Our target was a Rieske domain-containing protein from Bacteroidota, or possibly one domain of it, with this sequence: MMHKKRLIILLVFTSAFFSCQKDTHPVPNVYVNIYINVTSTQYIELNNIGGWLYLTGGYNGIIVYRRSLNEFMAFDRACPHHPYNSPALDVDASGMLAECSDCGSSFLLYDGTVVQGPANLPLKAYRTIFDGIHLRIYN

Our starting binder was this 114-residue nanobody: QVQLVESGGGLVQAGGSLRLSCAASGSISSFKIAGWYRQAPGKQRELVAAIAKNGITIYADSVKGRFTLSRDNAKNTVYLQMNSLKPEDTAVYYCNVASAESYWGQGTQVTVSS

Here is the predicted structure of the unmutated complex.
């Protein structure tokens, strides 16, 4: 009885904390579950560290960025400042920034963080798992 | 129109050090991101190191722990301190600065002899 009460209190506390920390990111959640074979010629840009490409999916498209030999980042192309009425973010000429042509916000592809406002939230990120051949992008 | 002036390249023996500088001329007041790329003969241009306006610094795996990037915002200058140089570091090094537009320097040769 007392052990069950303590566990319930801990679960309620963690549930309340998770509820208070519910995803408040302004980019809407949509289902994402994408598998790609990075050795395929259609994904040749992803063979290089710092390589990137666009995928269809997510709310407004996805940017995939190879951060290191074993790490990819995947971000929604919706601008966190005004996700409903903006063009998809474009990668800049350096290949290191995603930029909103509407409001001028810029974001670092390395980790999704804001480099220049007016946006004050990072890019919406998707989870990635990479086995050396296949990349899974999901939420 | 912004020009980038690179300096500090040259010939050095393996294990030696060089310091590259990239100064923007003109009216650039801030950078979104600035850094160094290099291109060896017969290879594609690769990122060496970059620093973003938010303070995040990125290094290529091949230079981590040997190269240090720094920025003097008052002078619009980016520095690359290159220590423990290896023959495979031999390349033309290009400064890149992104603000409203992206600008490239003309390149400076770094040659590391064995």
């Amino acid at each position: 009885m007392m052990h069950k009460k303590r566990l319930i209190i801990l679960l309620v506390f963690t549930s309340a904390f998770f509820s208070c920390q519910k995803d408040t990111h302004p980019v809407p959640n949509v289902y994402v579950n994408i598998y790609i074979n990075v050795t395929s010629t259609q994904y040749i840009e992803l063979n290089n560290i710092g390589g990137w490409l666009y995928l269809t999916g997510g709310y407004n498209g996805i940017i995939v960025y190879r951060r290191s030999l074993n790490e990819f980042m995947a971000f929604d192309r919706a601008c966190p400042h005004h996700p409903y009425n903006s063009p998809a973010l474009d990668v800049d000429a350096s290949g290191m920034l995603a930029e909103c042509s509407d409001c001028g916000s810029s974001f670092l592809l390395y980790d999704g963080t804001v480099v220049q406002g007016p946006a004050n939230l990072p890019l919406k990120a998707y989870r990635t798992i990479f086995d050396g051949i296949h990349l899974r992008i999901y939420n | 129109q912004v020009q980038l002036v690179e300096s500090g390249g040259g010939l050095v023996q393996a294990g030696g050090s060089l310091r590259l500088s990239c100064a923007a001329s003109g009216s650039i007041s801030s950078f979104k991101i600035a850094g160094w790329y290099r291109q060896a003969p017969g290879k594609q241009r690769e990122l060496v190191a970059a620093i973003a306006k938010n303070g995040i610094t990125i290094y290529a795996d091949s230079v981590k722990g040997r190269f240090t990037l720094s920025r003097d915002n008052a002078k619009n200058t980016v520095y690359l301190q290159m220590n423990s140089l290896k023959p495979e570091d031999t390349a033309v090094y290009y400064c890149n600065v992104a603000s409203a537009e992206s600008y490239w320097g003309q390149g400076t040769q770094v040659t590391v002899s064995s």

Let's look at the site, numbering residues sequentially along each chain rather than by an antibody scheme. The target offered a hydrophobic patch of M96, L97, L108, Y110 and V115, bordered by polar residues such as S94, E99, S106 and T113. The nanobody met it with CDR1, CDR2 and part of its framework. Keep in mind that every structure and binding effect here was computed, and none was measured.

We began in the binder's CDR1. When introduced, K32I was predicted to impair binding severely. The lysine had rested on the target's L97, formed a salt bridge with E99 and hydrogen-bonded to S106. With isoleucine, the complex could not be modelled reliably. A hydrocarbon side chain offers neither charge nor a hydrogen bond, which probably explained the loss.

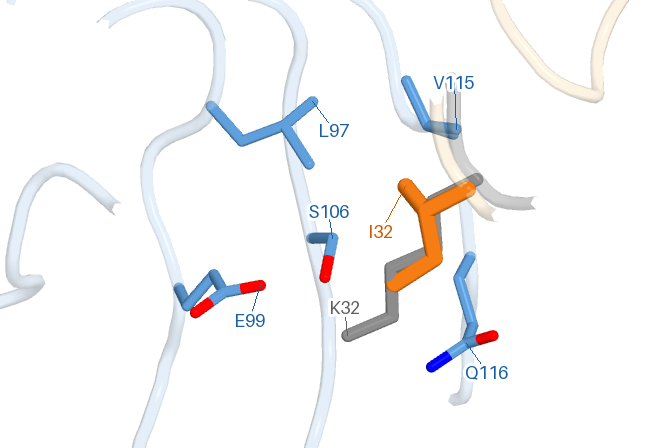
K32I near target L97, E99 and S106, with the old side chain gray, the new one orange and target residues blue. The close-ups each come from a single predicted structure, whose polar contacts are dashed; a bond that most other predictions lack is treated as absent in the text.

Carrying I56W in CDR2, the modelled complex appeared far less stable than the current lead, still our starting design. Isoleucine had leaned on the target's L108, whereas tryptophan left the binder's placement uncertain. Its broad, rigid ring may have been hard to accommodate there.

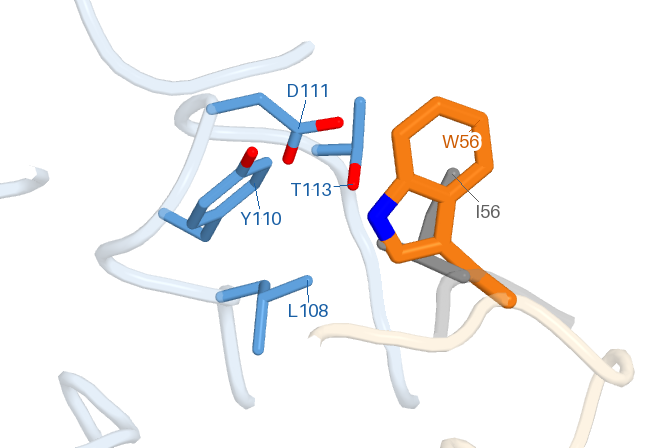
I56W, laid onto the earlier design's pose, with target L108, Y110, D111 and T113.

The predicted effect of N54H, also in CDR2, was weaker binding. Asparagine had hydrogen-bonded to the target's T113 and the backbone of V114, while lying against V115. Histidine only grazed V115, and the binder's A50 came away from target M96. The ring apparently could not stand in for the amide in this pose.

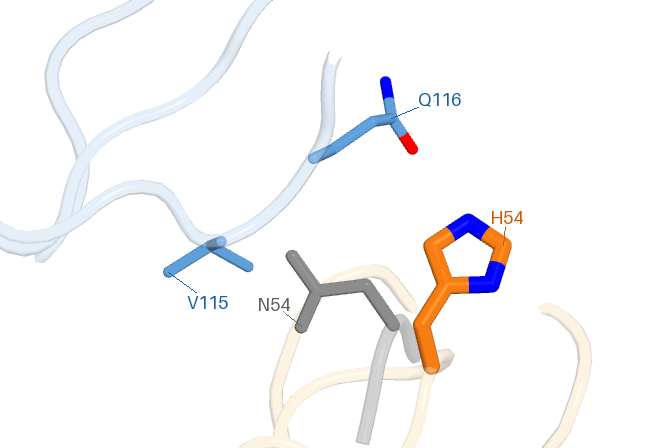
N54H, with the old binder laid onto the new pose, beside target V115 and Q116.

Put simply, A52S was predicted to make the binder stick much less tightly. This CDR2 alanine had sat against the target's L108, and serine yielded no trustworthy arrangement. The substitution added just a hydroxyl, so I would infer a snug, nonpolar spot with little tolerance for extra size or polarity.

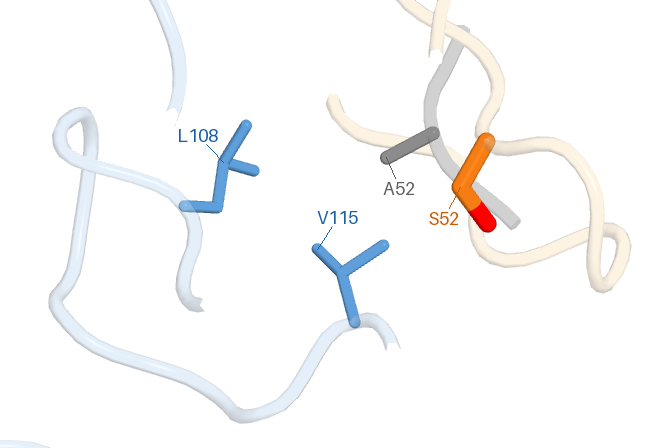
A52S beside target L108 and V115.

Under the K32R variant, the computed interaction was disfavoured. Yet arginine kept what lysine had: packing on target L97, the salt bridge to E99 and the hydrogen bond to S106. The contacts did not explain the decline, though evidently a positive charge alone was not enough to match lysine.

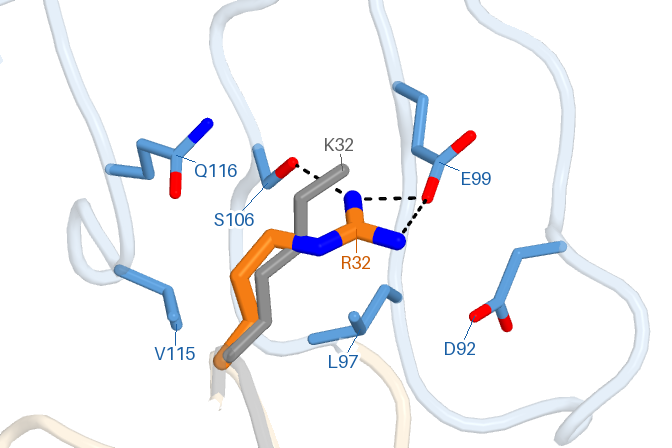
K32R with target L97, E99 and S106 among the surrounding residues.

Introducing K32T greatly impaired predicted binding. Lysine's links to target L97, E99 and S106 gave way to a complex with no dependable pose. Threonine can hydrogen-bond, but it is short and neutral. Together, the variants here suggested a need for both reach and positive charge, best supplied by lysine.

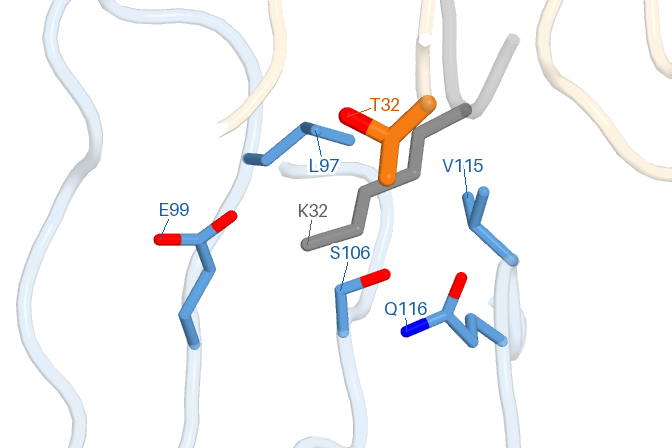
K32T near target L97, E99 and S106.

With I56R, the modelled complex appeared more stable than the current lead. Isoleucine had packed on target L108, and arginine reached T113 as well. Unlike tryptophan, its flexible chain could plausibly follow the hydrophobic surface and leave its charged tip at the polar rim.

The whole pose also shifted. In the binder's framework, Q44 gained hydrogen bonds to the backbone of target N47 and I49, and L47 settled on target Y110. Meanwhile binder K32 lost its bond to S106, A50 drew back from M96, and A52 left L108, now facing V115. The benefit may therefore have been spread across the interface. We carried I56R forward.

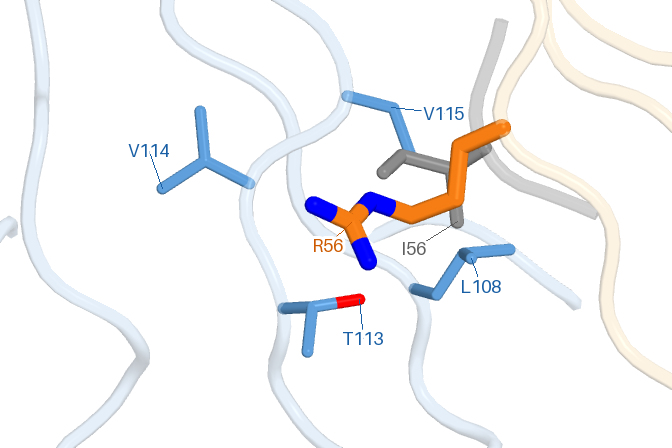
I56R, with the old binder laid onto the new pose, beside target L108, T113, V114 and V115.

The expected effect of A52F on this new lead was much weaker predicted binding. Alanine had been tucked against target V115, and with phenylalanine no convincing complex emerged. The ring was nonpolar, so crowding seemed the likelier problem.

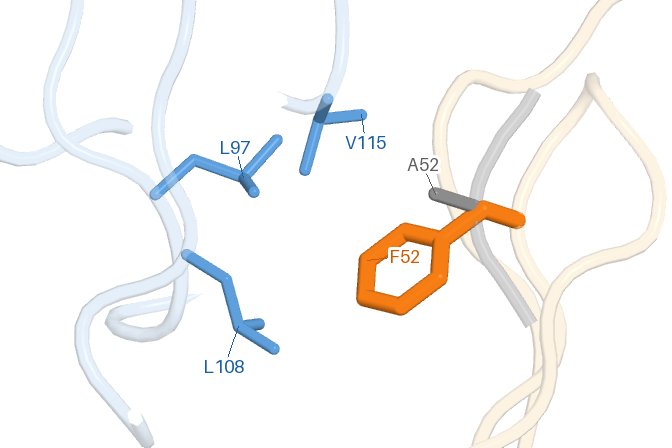
A52F among target L97, L108 and V115.

In plain terms, A98L in CDR3 made the binder hold less tightly in the prediction. Alanine had touched target S94, and leucine added M96 and L97. Elsewhere, binder I33 gained contact with target L108, while binder L47 lost M96. Perhaps the larger side chain disturbed the neighbouring fit, but notice that extra contacts did not guarantee a better design.

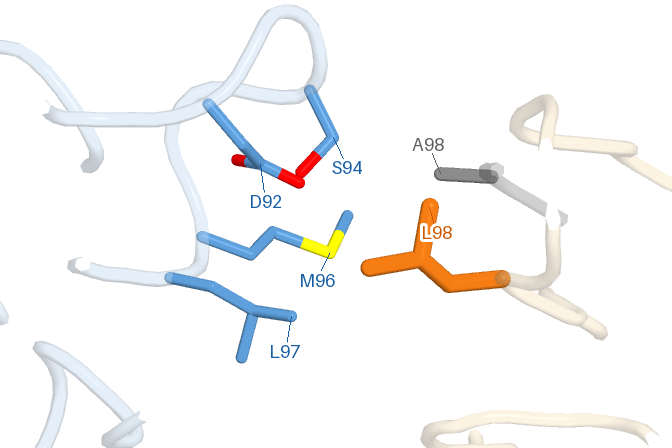
A98L with target D92, S94, M96 and L97.

Under I58V, in CDR2, the predicted interaction was favoured. Isoleucine had packed on target L108 and Y110, while valine, one carbon smaller, kept only Y110. Losing a contact did not itself account for the gain, although trimming may have eased a tight fit. I58V joined I56R in the current lead.

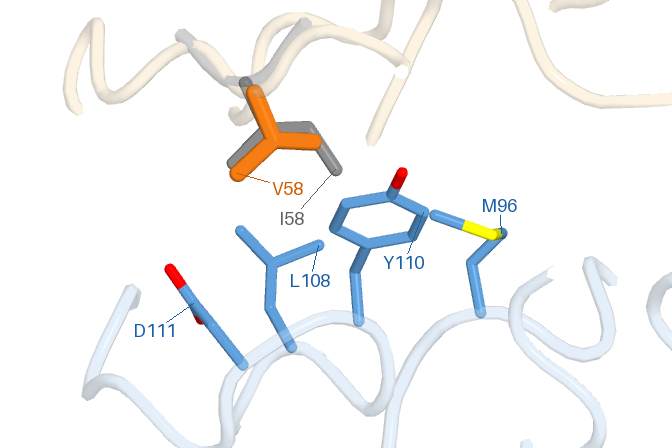
I58V with target M96, L108, Y110 and D111.

When we introduced E101G in CDR3, computed binding was impaired. Glutamate and glycine each merely brushed target A93, so the contacts offered no explanation. Glycine might have loosened the loop, but that was only a guess.

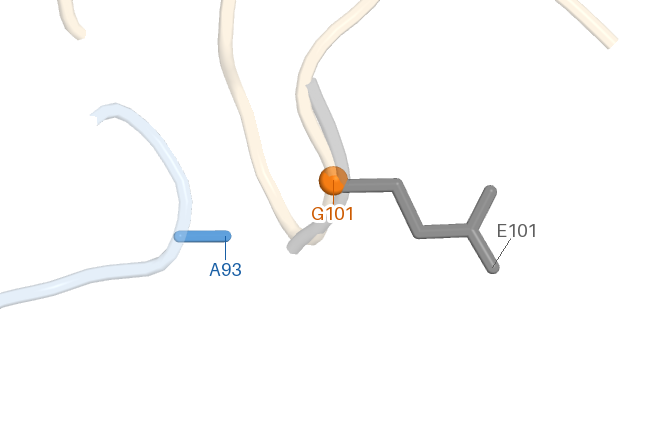
E101G near target A93.

Carrying the neighbouring substitution A100E, the modelled complex appeared about as stable as the current lead. Like alanine, glutamate hardly reached target A93, although binder K32 lost its packing against E99. This side chain probably lay too far out to matter much, and we kept alanine.

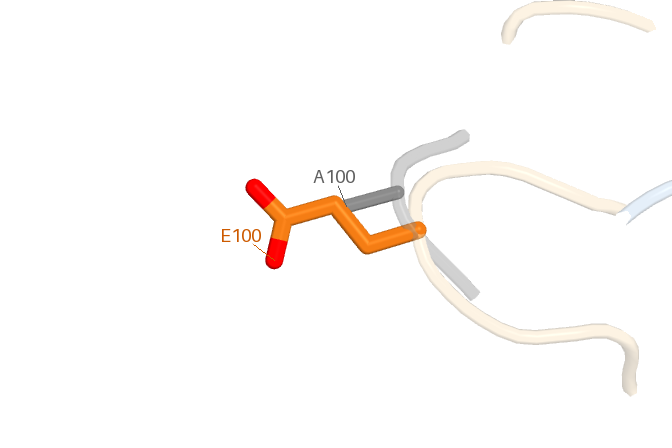
A100E, with no target residue close enough to be drawn.

The computed effect of I33L, back in CDR1, was that binding weakened. Isoleucine had covered target M96 and L97, but leucine held only M96, and binder L47 also lost its contact with that methionine. These side chains are isomers, so the position of the branch presumably decided how well they fitted the patch.

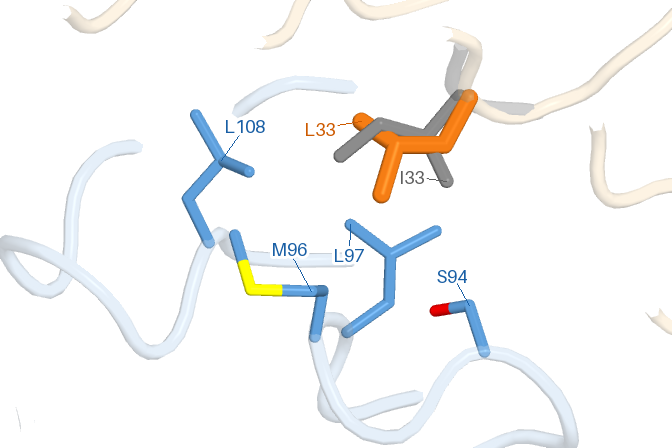
I33L with target S94, M96, L97 and L108.

Put simply, A50V in CDR2 was predicted to make the binder stick more tightly. Alanine had barely reached target M96, whereas valine packed on L108. Binder I33 also gained L108, and K32 recovered its hydrogen bond to S106 and rested against it. Some packing disappeared: binder K32 on target E99, binder E46 on target I49, and binder L47 on target M96. Valine's added methyl groups probably filled spare room over the hydrophobic patch, and A50V went into the current lead.

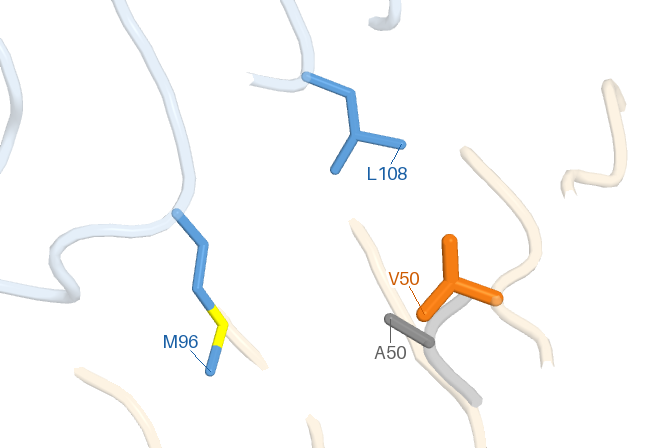
A50V beside target M96 and L108.

Under A52R, the computed interaction was strongly disfavoured. Alanine had packed on target V115, and arginine left the complex without a credible pose. Serine, phenylalanine and arginine differ widely in chemistry, but all are larger than alanine, which pointed to limited space.

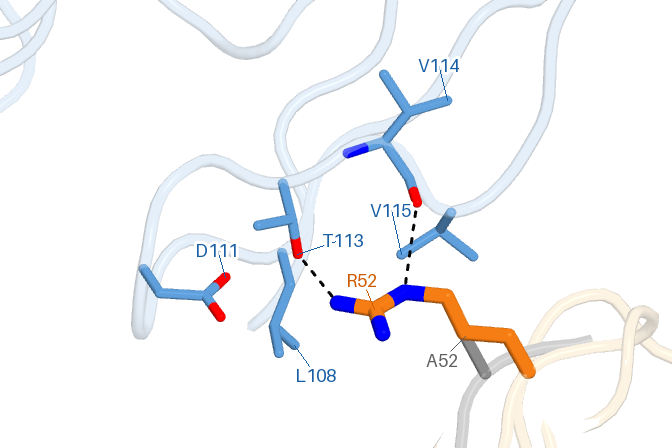
A52R with target L108, D111, T113, V114 and V115.

When introduced into the current lead, N54L had essentially no effect on predicted binding. Asparagine's hydrogen bond to the backbone of target V114 vanished, and leucine only skimmed V115. That bond therefore seemed dispensable here. Histidine had been tested in the earlier pose, where asparagine also bonded to T113, which may explain the different outcomes. We kept asparagine.

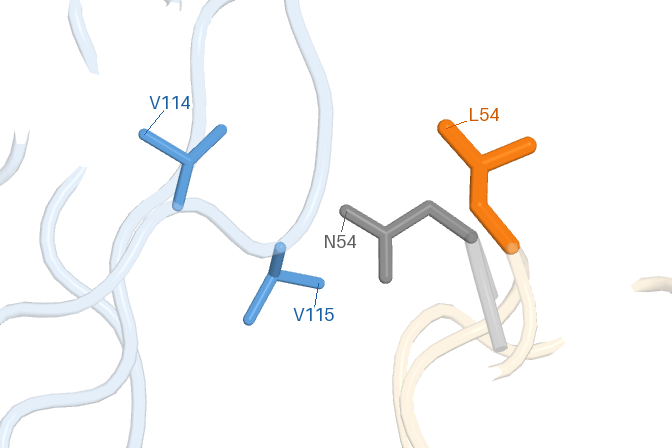
N54L beside target V114 and V115.

The best design overall thus combined A50V, I56R and I58V. It was predicted to bind far better than the start, with a confidently modelled interface, and this was its sequence: QVQLVESGGGLVQAGGSLRLSCAASGSISSFKIAGWYRQAPGKQRELVAVIAKNGRTVYADSVKGRFTLSRDNAKNTVYLQMNSLKPEDTAVYYCNVASAESYWGQGTQVTVSS

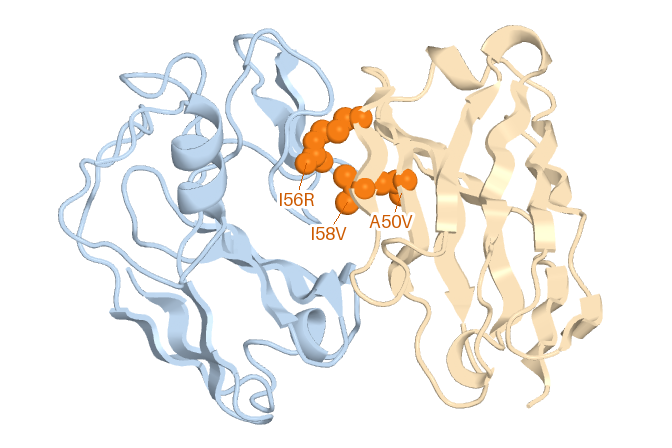
The whole final complex, with the target pale blue, the binder pale orange and the side chains that differ from the start as orange spheres.

So what did this target want? The predictions favoured closely fitting aliphatic side chains over its hydrophobic patch. In the final model, binder I33 spanned target M96, L97, L108 and V115, V50 met L108, A52 met V115, and V58 lay against L108, Y110 and D111. Framework residues contributed too, with binder Y37 and W104 on target M96, L47 on Y110, and Q44 bonding to the backbone of N47 and I49, though none of these was varied.

At the rim, the predictions favoured long, flexible, positive side chains facing the target's acids. Binder K32 paired with E99 and hydrogen-bonded to S106, while R56 ended up pairing with D111 and hydrogen-bonding to T113. Binder position 54 tolerated leucine in the final pose, and position 100 tolerated glutamate.

The predictions argued most strongly against enlarging binder A52, putting a short, neutral residue at 32, or placing tryptophan at 56. They also went against arginine at 32, leucine at 33 or 98, histidine at 54 and glycine at 101. Across the patch, they favoured the right shape at each position over sheer bulk.